# Designing a minibinder against a DUF5085 family protein

A phenylalanine projects from a helix of the target, a DUF5085 family protein from Eubacteriales, toward the first and third helices of a 76-residue minibinder.

Target sequence: MEIIEKQYLSVESLLSYRTRSTYSKLDKLIEHILESLKFLEMERTGNIIFSLKENTYGTDETILDLEFFVPVSKEFKSNEFYVYKPQLMLFNAVRARHSGTYDTLKNSRKKMQTYLSRKCYQPITDFYYYINNSNLVDIYVGINGNIV

Starting binder: QNIKVNPGSPNVKYDYFLVLYSAVKLAGGKGAGKLLERLQEAAEDPNVSDEEFEKIFQETLAELKKQLEKERAAAQ

Predicted starting complex, target first:
């Protein structure tokens, strides 16, 4: 897995949705979100991005606290569930390309965390997962290691 | 580590219900209540398998689309 520095991520006009899932259920959850967007007469205009935090909640199964970002064709008035965000921007990021299923993302993330530690880069954002398809995810993290 | 106050159930069916519920709330559908109640009951029922729930979800989605189309046409 190659890790590339000085990357830029900029996406505008986003629907944000926070939820929970497991790794094995991520594909189905994404499908449901996209089906629900058709219901809103919104068009998806780009690739889905998500962030996650892992928690066991005292169980053996890893539960994901997720925020999905879906690029959409029009602005809307936020409610308590679907939040409009005008942009997501990372000006100085490290990127890795993950080839594999979602449940193997943690392996790629750990390699990225090790790389950041070796370089003495401080992550200043969450890890963002840019979905090219269900087996090809670009992982981004904003860093502060180049600032004097 | 005793997390008794976890308000978010790891019940994935309920999370799927909330995805659709949230979209209906955003769209302003007024006649959707009974369909969403049916889906919610299925999500909360431990005897409803994930496969059974998926069928109910898709049926509910199709009916909700029809109701919203009717409501929008009537408002024109």
């Amino acid at each position: 897995m190659e890790i590339i520095e000085k990357q830029y991520l900029s996406v505008e006009s986003l629907l944000s949705y926070r939820t929970r899932s497991t790794y094995s259920k991520l594909d189905k959850l994404i499908e449901h979100i996209l089906e629900s967007l058709k219901f809103l007469e919104m068009e998806r205009t780009g690739n889905i991005i998500f962030s996650l935090k892992e928690n066991t909640y005292g169980t053996d199964e890893t539960i994901l606290d997720l925020e999905f970002f879906v690029p959409v064709s029009k602005e809307f008035k936020s409610n308590e569930f679907y939040v409009y965000k005008p942009q997501l921007m990372l000006f100085n990021a490290v990127r890795a390309r993950h080839s594999g299923t979602y449940d193997t993302l943690k392996n790629s993330r750990k390699k990225m965390q090790t790389y950041l530690s070796r370089k003495c880069y401080q992550p200043i954002t969450d890890f963002y997962y840019y979905i090219n398809n269900s087996n090809l995810v670009d992982i981004y993290v904003g860093i502060n290691g180049n600032i004097v | 580590q005793n997390i008794k106050v976890n308000p978010g159930s790891p019940n994935v069916k309920y999370d799927y219900f909330l995805v659709l519920y949230s979209a209906v709330k955003l769209a302003g559908g007024k006649g959707a209540g009974k369909l969403l109640e049916r889906l919610q009951e299925a999500a909360e029922d431990p005897n409803v398998s994930d496969e059974e729930f998926e069928k109910i979800f898709q049926e509910t989605l199709a009916e909700l689309k029809k109701q919203l189309e009717k409501e929008r046409a009537a408002a024109q």

All structures and binding effects described here are computed, and none is measured. Each step edits the baseline, meaning the best design so far.

## 1. N to R at position 6

The binder's loop residue N6 grazes target R20. What does an arginine do here?

The design ranks about the same, and the baseline stays. The edit brings a positive charge near target R20, but any repulsion seems to matter little at this loose contact.

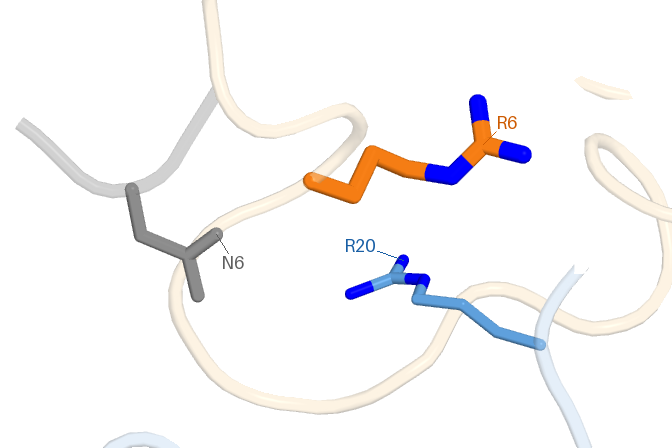
N to R at position 6 near target R20, with the old binder laid onto the new pose, the old side chain gray, the new one orange and target residues blue. Only one of the repeated predictions is pictured each time, with dashes for its possible hydrogen bonds; some don't hold up in repeat predictions, and the text doesn't count them.

## 2. G to M at position 29

Binder G29, in a loop, has no lasting contact with the target. Does a methionine change anything?

Predicted affinity increases, and the edit joins the baseline. The methionine rests against target F39, probably covering more of that hydrophobic ring than glycine can.

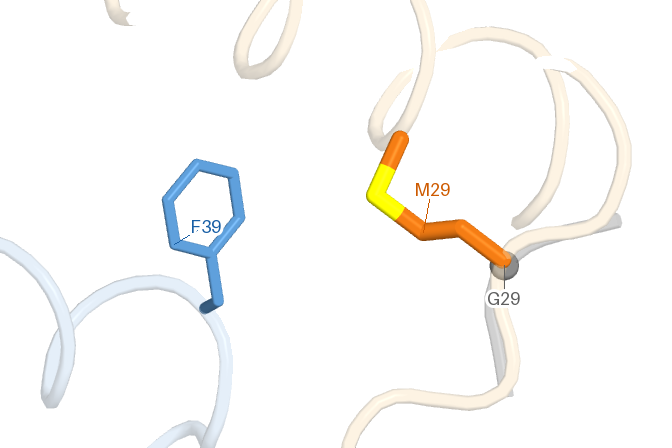
G to M at position 29, with target F39.

## 3. F to L at position 57

In the binder's third helix, F57 lies against target H32. How does leucine compare?

The variant is predicted to bind more weakly, so phenylalanine stays. Leucine still meets target H32, but binder E54 loses its salt bridge to target K28, while binder K65 gains one to target E35. A broad ring may fit the histidine better and help position its neighbors.

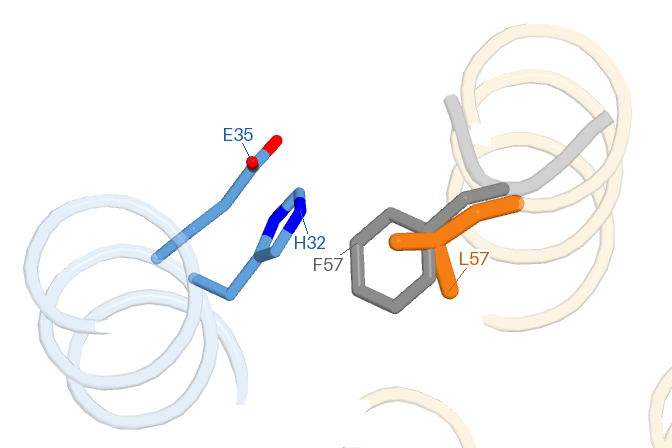
F to L at position 57, with target H32 and E35.

## 4. Q to M at position 58

Next along that helix, binder Q58 lightly brushes target H32 and E35. What follows from an edit to methionine?

The modelled interaction gets weaker, and the edit is dropped. Methionine finds no consistent partner, and target K28 loses its contacts with binder Y16 and E54. A polar amide probably suits these charged surroundings better.

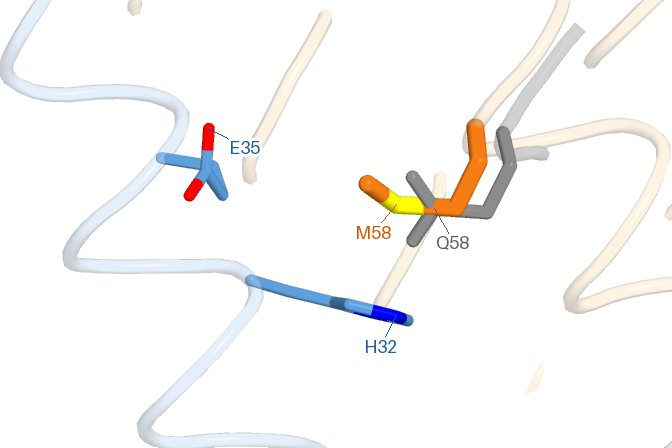
Q to M at position 58, with target H32 and E35.

## 5. D to N at position 50

Binder D50, early in the third helix, forms a salt bridge with target K25. What happens with neutral asparagine?

Predicted affinity holds about level, and the baseline keeps aspartate. The bridge fades to a glancing contact, and the binder's first helix trades contacts around target F39, L40 and Y82. Either the bridge contributes little or the repacking offsets its loss.

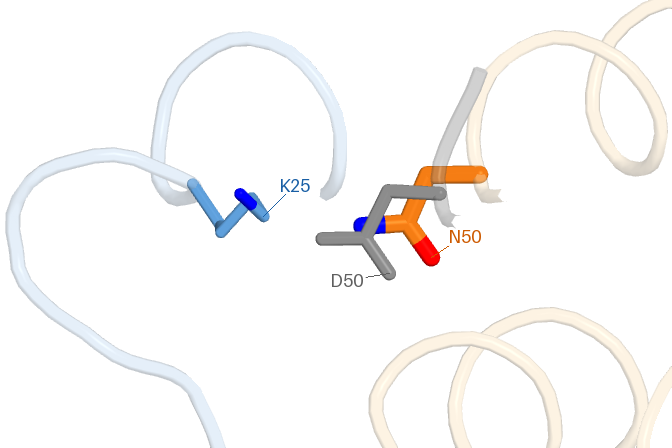
D to N at position 50, with target K25.

## 6. Y to L at position 16

Y16, in the binder's first helix, nestles against target K28, L29 and H32. How does leucine fare there?

The edit is predicted to destabilize the complex and is set aside. Leucine reaches target L29 and H32 but misses K28. This partly polar patch likely prefers a flat ring with a polar group to a branched hydrocarbon.

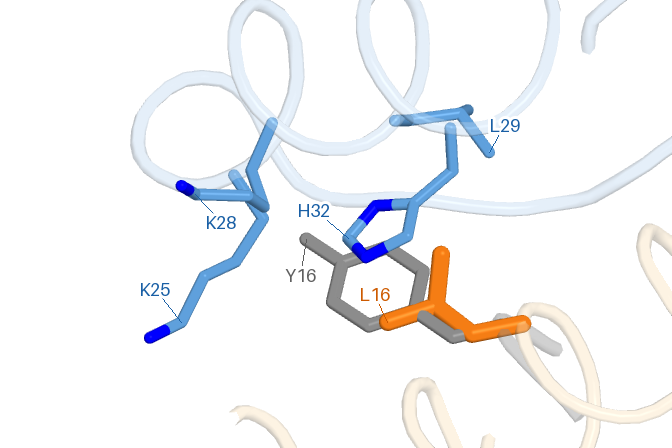
Y to L at position 16, with target K25, K28, L29 and H32.

## 7. R to K at position 72

Late in the third helix, binder R72 leans on target E41 and forms a salt bridge with it. Does the choice of positive side chain matter?

The ranking hardly moves, so arginine remains. Lysine gives up the packing but keeps the bridge, which suggests that either charged group serves.

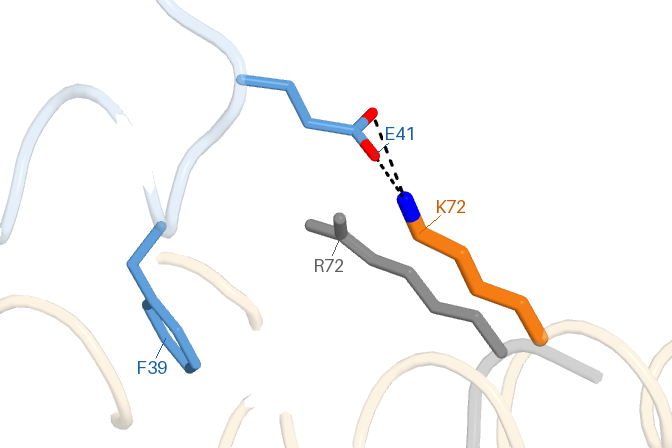
R to K at position 72, with target F39 and E41.

## 8. L to F at position 26

Binder L26, in the first helix, sits among target L40, F76, N79 and Y82. What is the effect of a bulkier phenylalanine?

Predicted affinity increases sharply, and this becomes the baseline. The ring contacts target L40, F76 and Y82, probably filling their hydrophobic, aromatic pocket more completely. Nearby contacts shift too: a backbone hydrogen bond appears between binder L18 and target Y17, while one between binder V19 and target Y82 disappears.

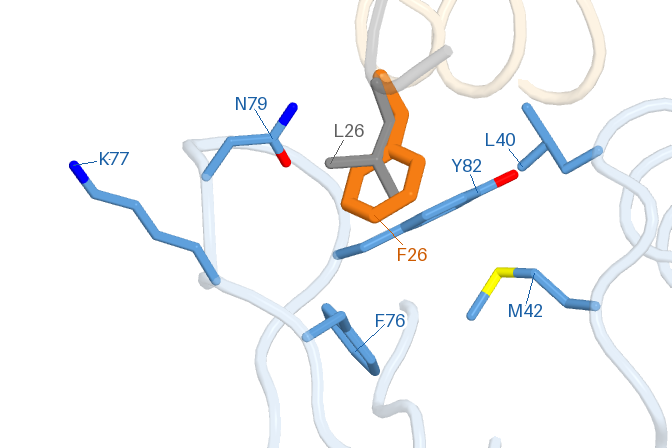
L to F at position 26, with target residues including L40, F76, N79 and Y82.

## 9. V to A at position 24

From the first helix, binder V24 presses on target F39. What comes of shortening it to alanine?

The design ranks lower, and valine is retained. Alanine only skims target F39, so lost hydrophobic packing is the likely cause. Binder K65 also ends up near the similarly charged target K38, which may add to the cost.

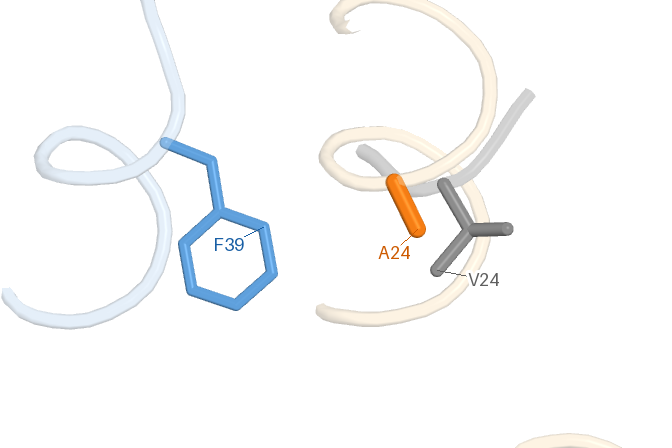
V to A at position 24, with target F39.

## 10. V to F at position 19

Binder V19, in the first helix, touches target Y17, H32 and I33 and has a backbone hydrogen bond with that tyrosine. What is the effect of a bulkier phenylalanine here?

This variant ranks far lower and is discarded. It yields no reliable bound structure, so its contacts cannot be read. The ring is plausibly too large for the space that valine occupies.

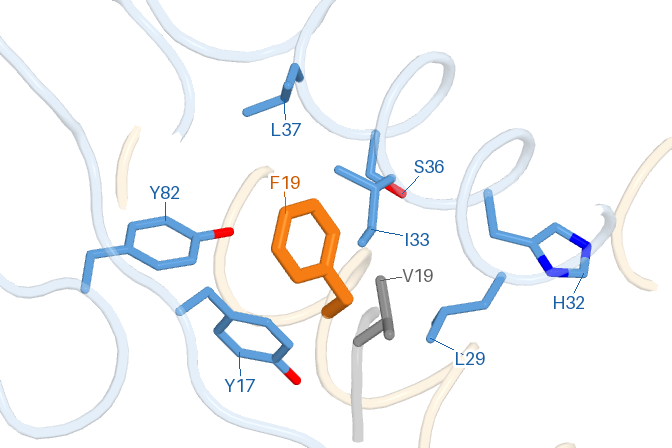
V to F at position 19, with target residues including Y17, H32 and I33.

## 11. F to M at position 26

Binder F26 occupies the pocket lined by target L40, F76 and Y82. How does flexible methionine compare?

The modelled interaction gets much weaker, so the baseline keeps phenylalanine. Methionine touches the same residues, although binder D15 loses its packing against target R20. The contacts alone do not explain so large a drop, but a rigid ring presumably fills the pocket better than either methionine or leucine.

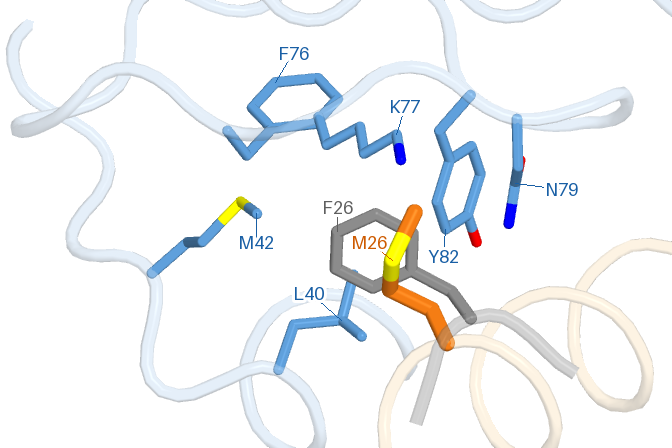
F to M at position 26, with target residues including L40, F76 and Y82.

## 12. F to V at position 57

Binder F57 still rests on target H32. What does valine do in its place?

Predicted affinity decreases, and the edit is not kept. Valine scarcely reaches the histidine, binder E54 loses its bridge to target K28, and binder L18 loses its backbone hydrogen bond to target Y17. Together with the leucine result, this points to a preference for a large aromatic side chain.

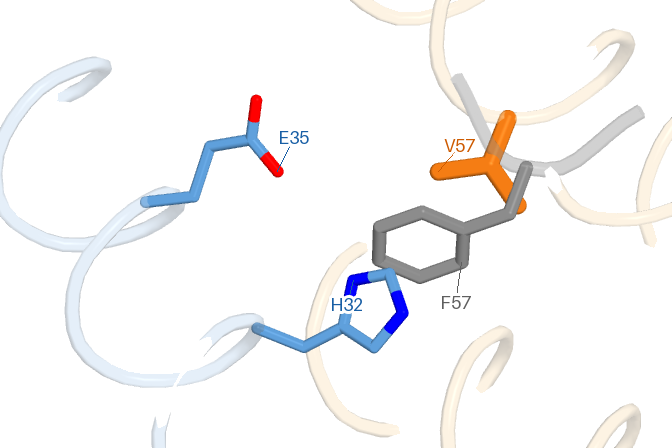
F to V at position 57, with target H32 and E35.

## 13. G to L at position 8

The binder's loop residue G8 is just within reach of target Y57. What does leucine change?

The modelled interaction is essentially unchanged, as is the baseline. Leucine only brushes target Y57, G58 and T59, probably burying too little surface to matter.

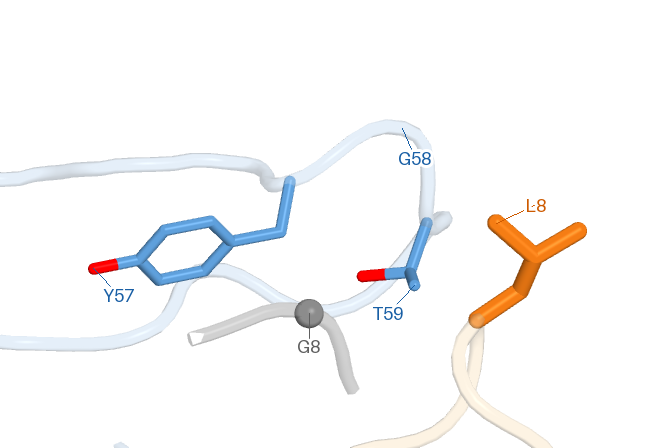
G to L at position 8, with target Y57, G58 and T59 and the old binder laid onto the new pose.

## 14. L to M at position 20

In the first helix, binder L20 makes faint contact with target S36. Does methionine behave differently?

The two designs rank about equally, and leucine stays. Methionine has no persistent target partner, while elsewhere binder P10 picks up target T22 and binder A23 leaves target S36. This side chain appears marginal to the interface.

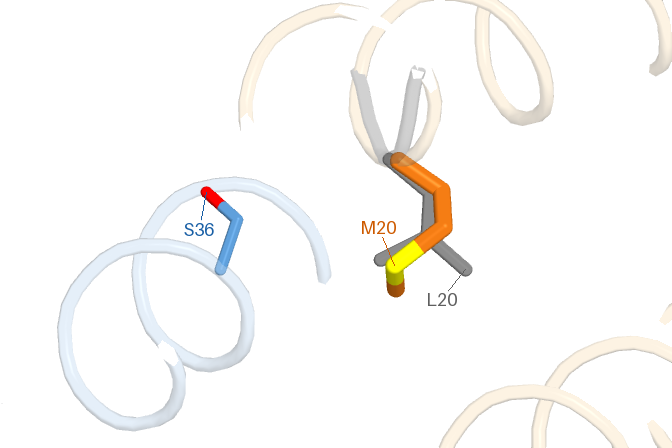
L to M at position 20, with target S36.

## 15. G to F at position 8

Binder G8 still grazes target Y57. What happens with an aromatic ring in this loop?

Predicted affinity shows little change, so glycine remains. Phenylalanine does settle against target Y57, while binder A23 loses contact with target S36, as it does with leucine here. Added packing in this loop may be worth little, or may be cancelled elsewhere.

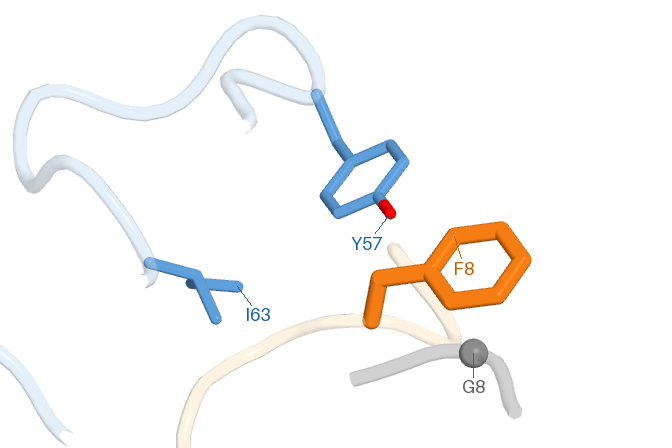
G to F at position 8, with target Y57 and I63.

## 16. Y to H at position 16

Binder Y16 lies across target K28, L29 and H32. How does histidine fare there?

The variant is predicted to bind more tightly and becomes the baseline. Histidine keeps those contacts and adds a hydrogen bond to target H32. Among other shifts, binder V12 gains target S21, and binder V19 loses its backbone hydrogen bond to target Y17. The compact ring probably preserves the packing that leucine gives up while placing a polar atom better than tyrosine does.

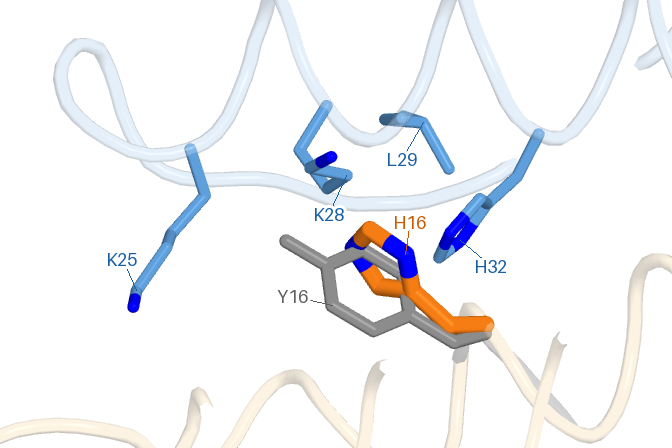
Y to H at position 16, with target K25, K28, L29 and H32.

## What this target wants from a binder

The best design carries G to M at position 29, L to F at position 26 and Y to H at position 16. It ranks far higher than the start, and its interface is predicted with confidence.

Final binder: QNIKVNPGSPNVKYDHFLVLYSAVKFAGMKGAGKLLERLQEAAEDPNVSDEEFEKIFQETLAELKKQLEKERAAAQ

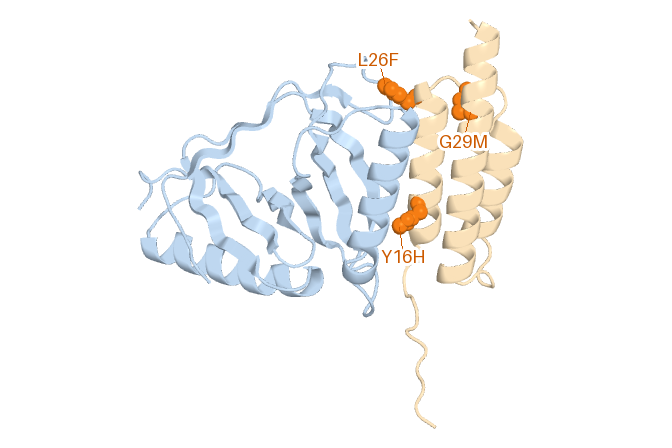
The whole final complex, with the target pale blue, the binder pale orange and side chains that differ from the start as orange spheres.

The predictions favor rings at binder positions 26, 57 and 16: phenylalanine in the pocket of target L40, F76 and Y82, phenylalanine against target H32, and histidine hydrogen bonding to that same target residue. Around target F39, they favor hydrophobic side chains with enough reach, such as binder V24 and M29. They also prefer compact valine at position 19 and polar glutamine at 58. Binder positions 6, 8, 20, 50 and 72 tolerate the edits tried, with no clear gain.

The predictions argue most strongly against a bulky ring at binder position 19 and against giving up the ring at 26. They also disfavor aliphatic replacements at 16 and 57, alanine at 24 and methionine at 58.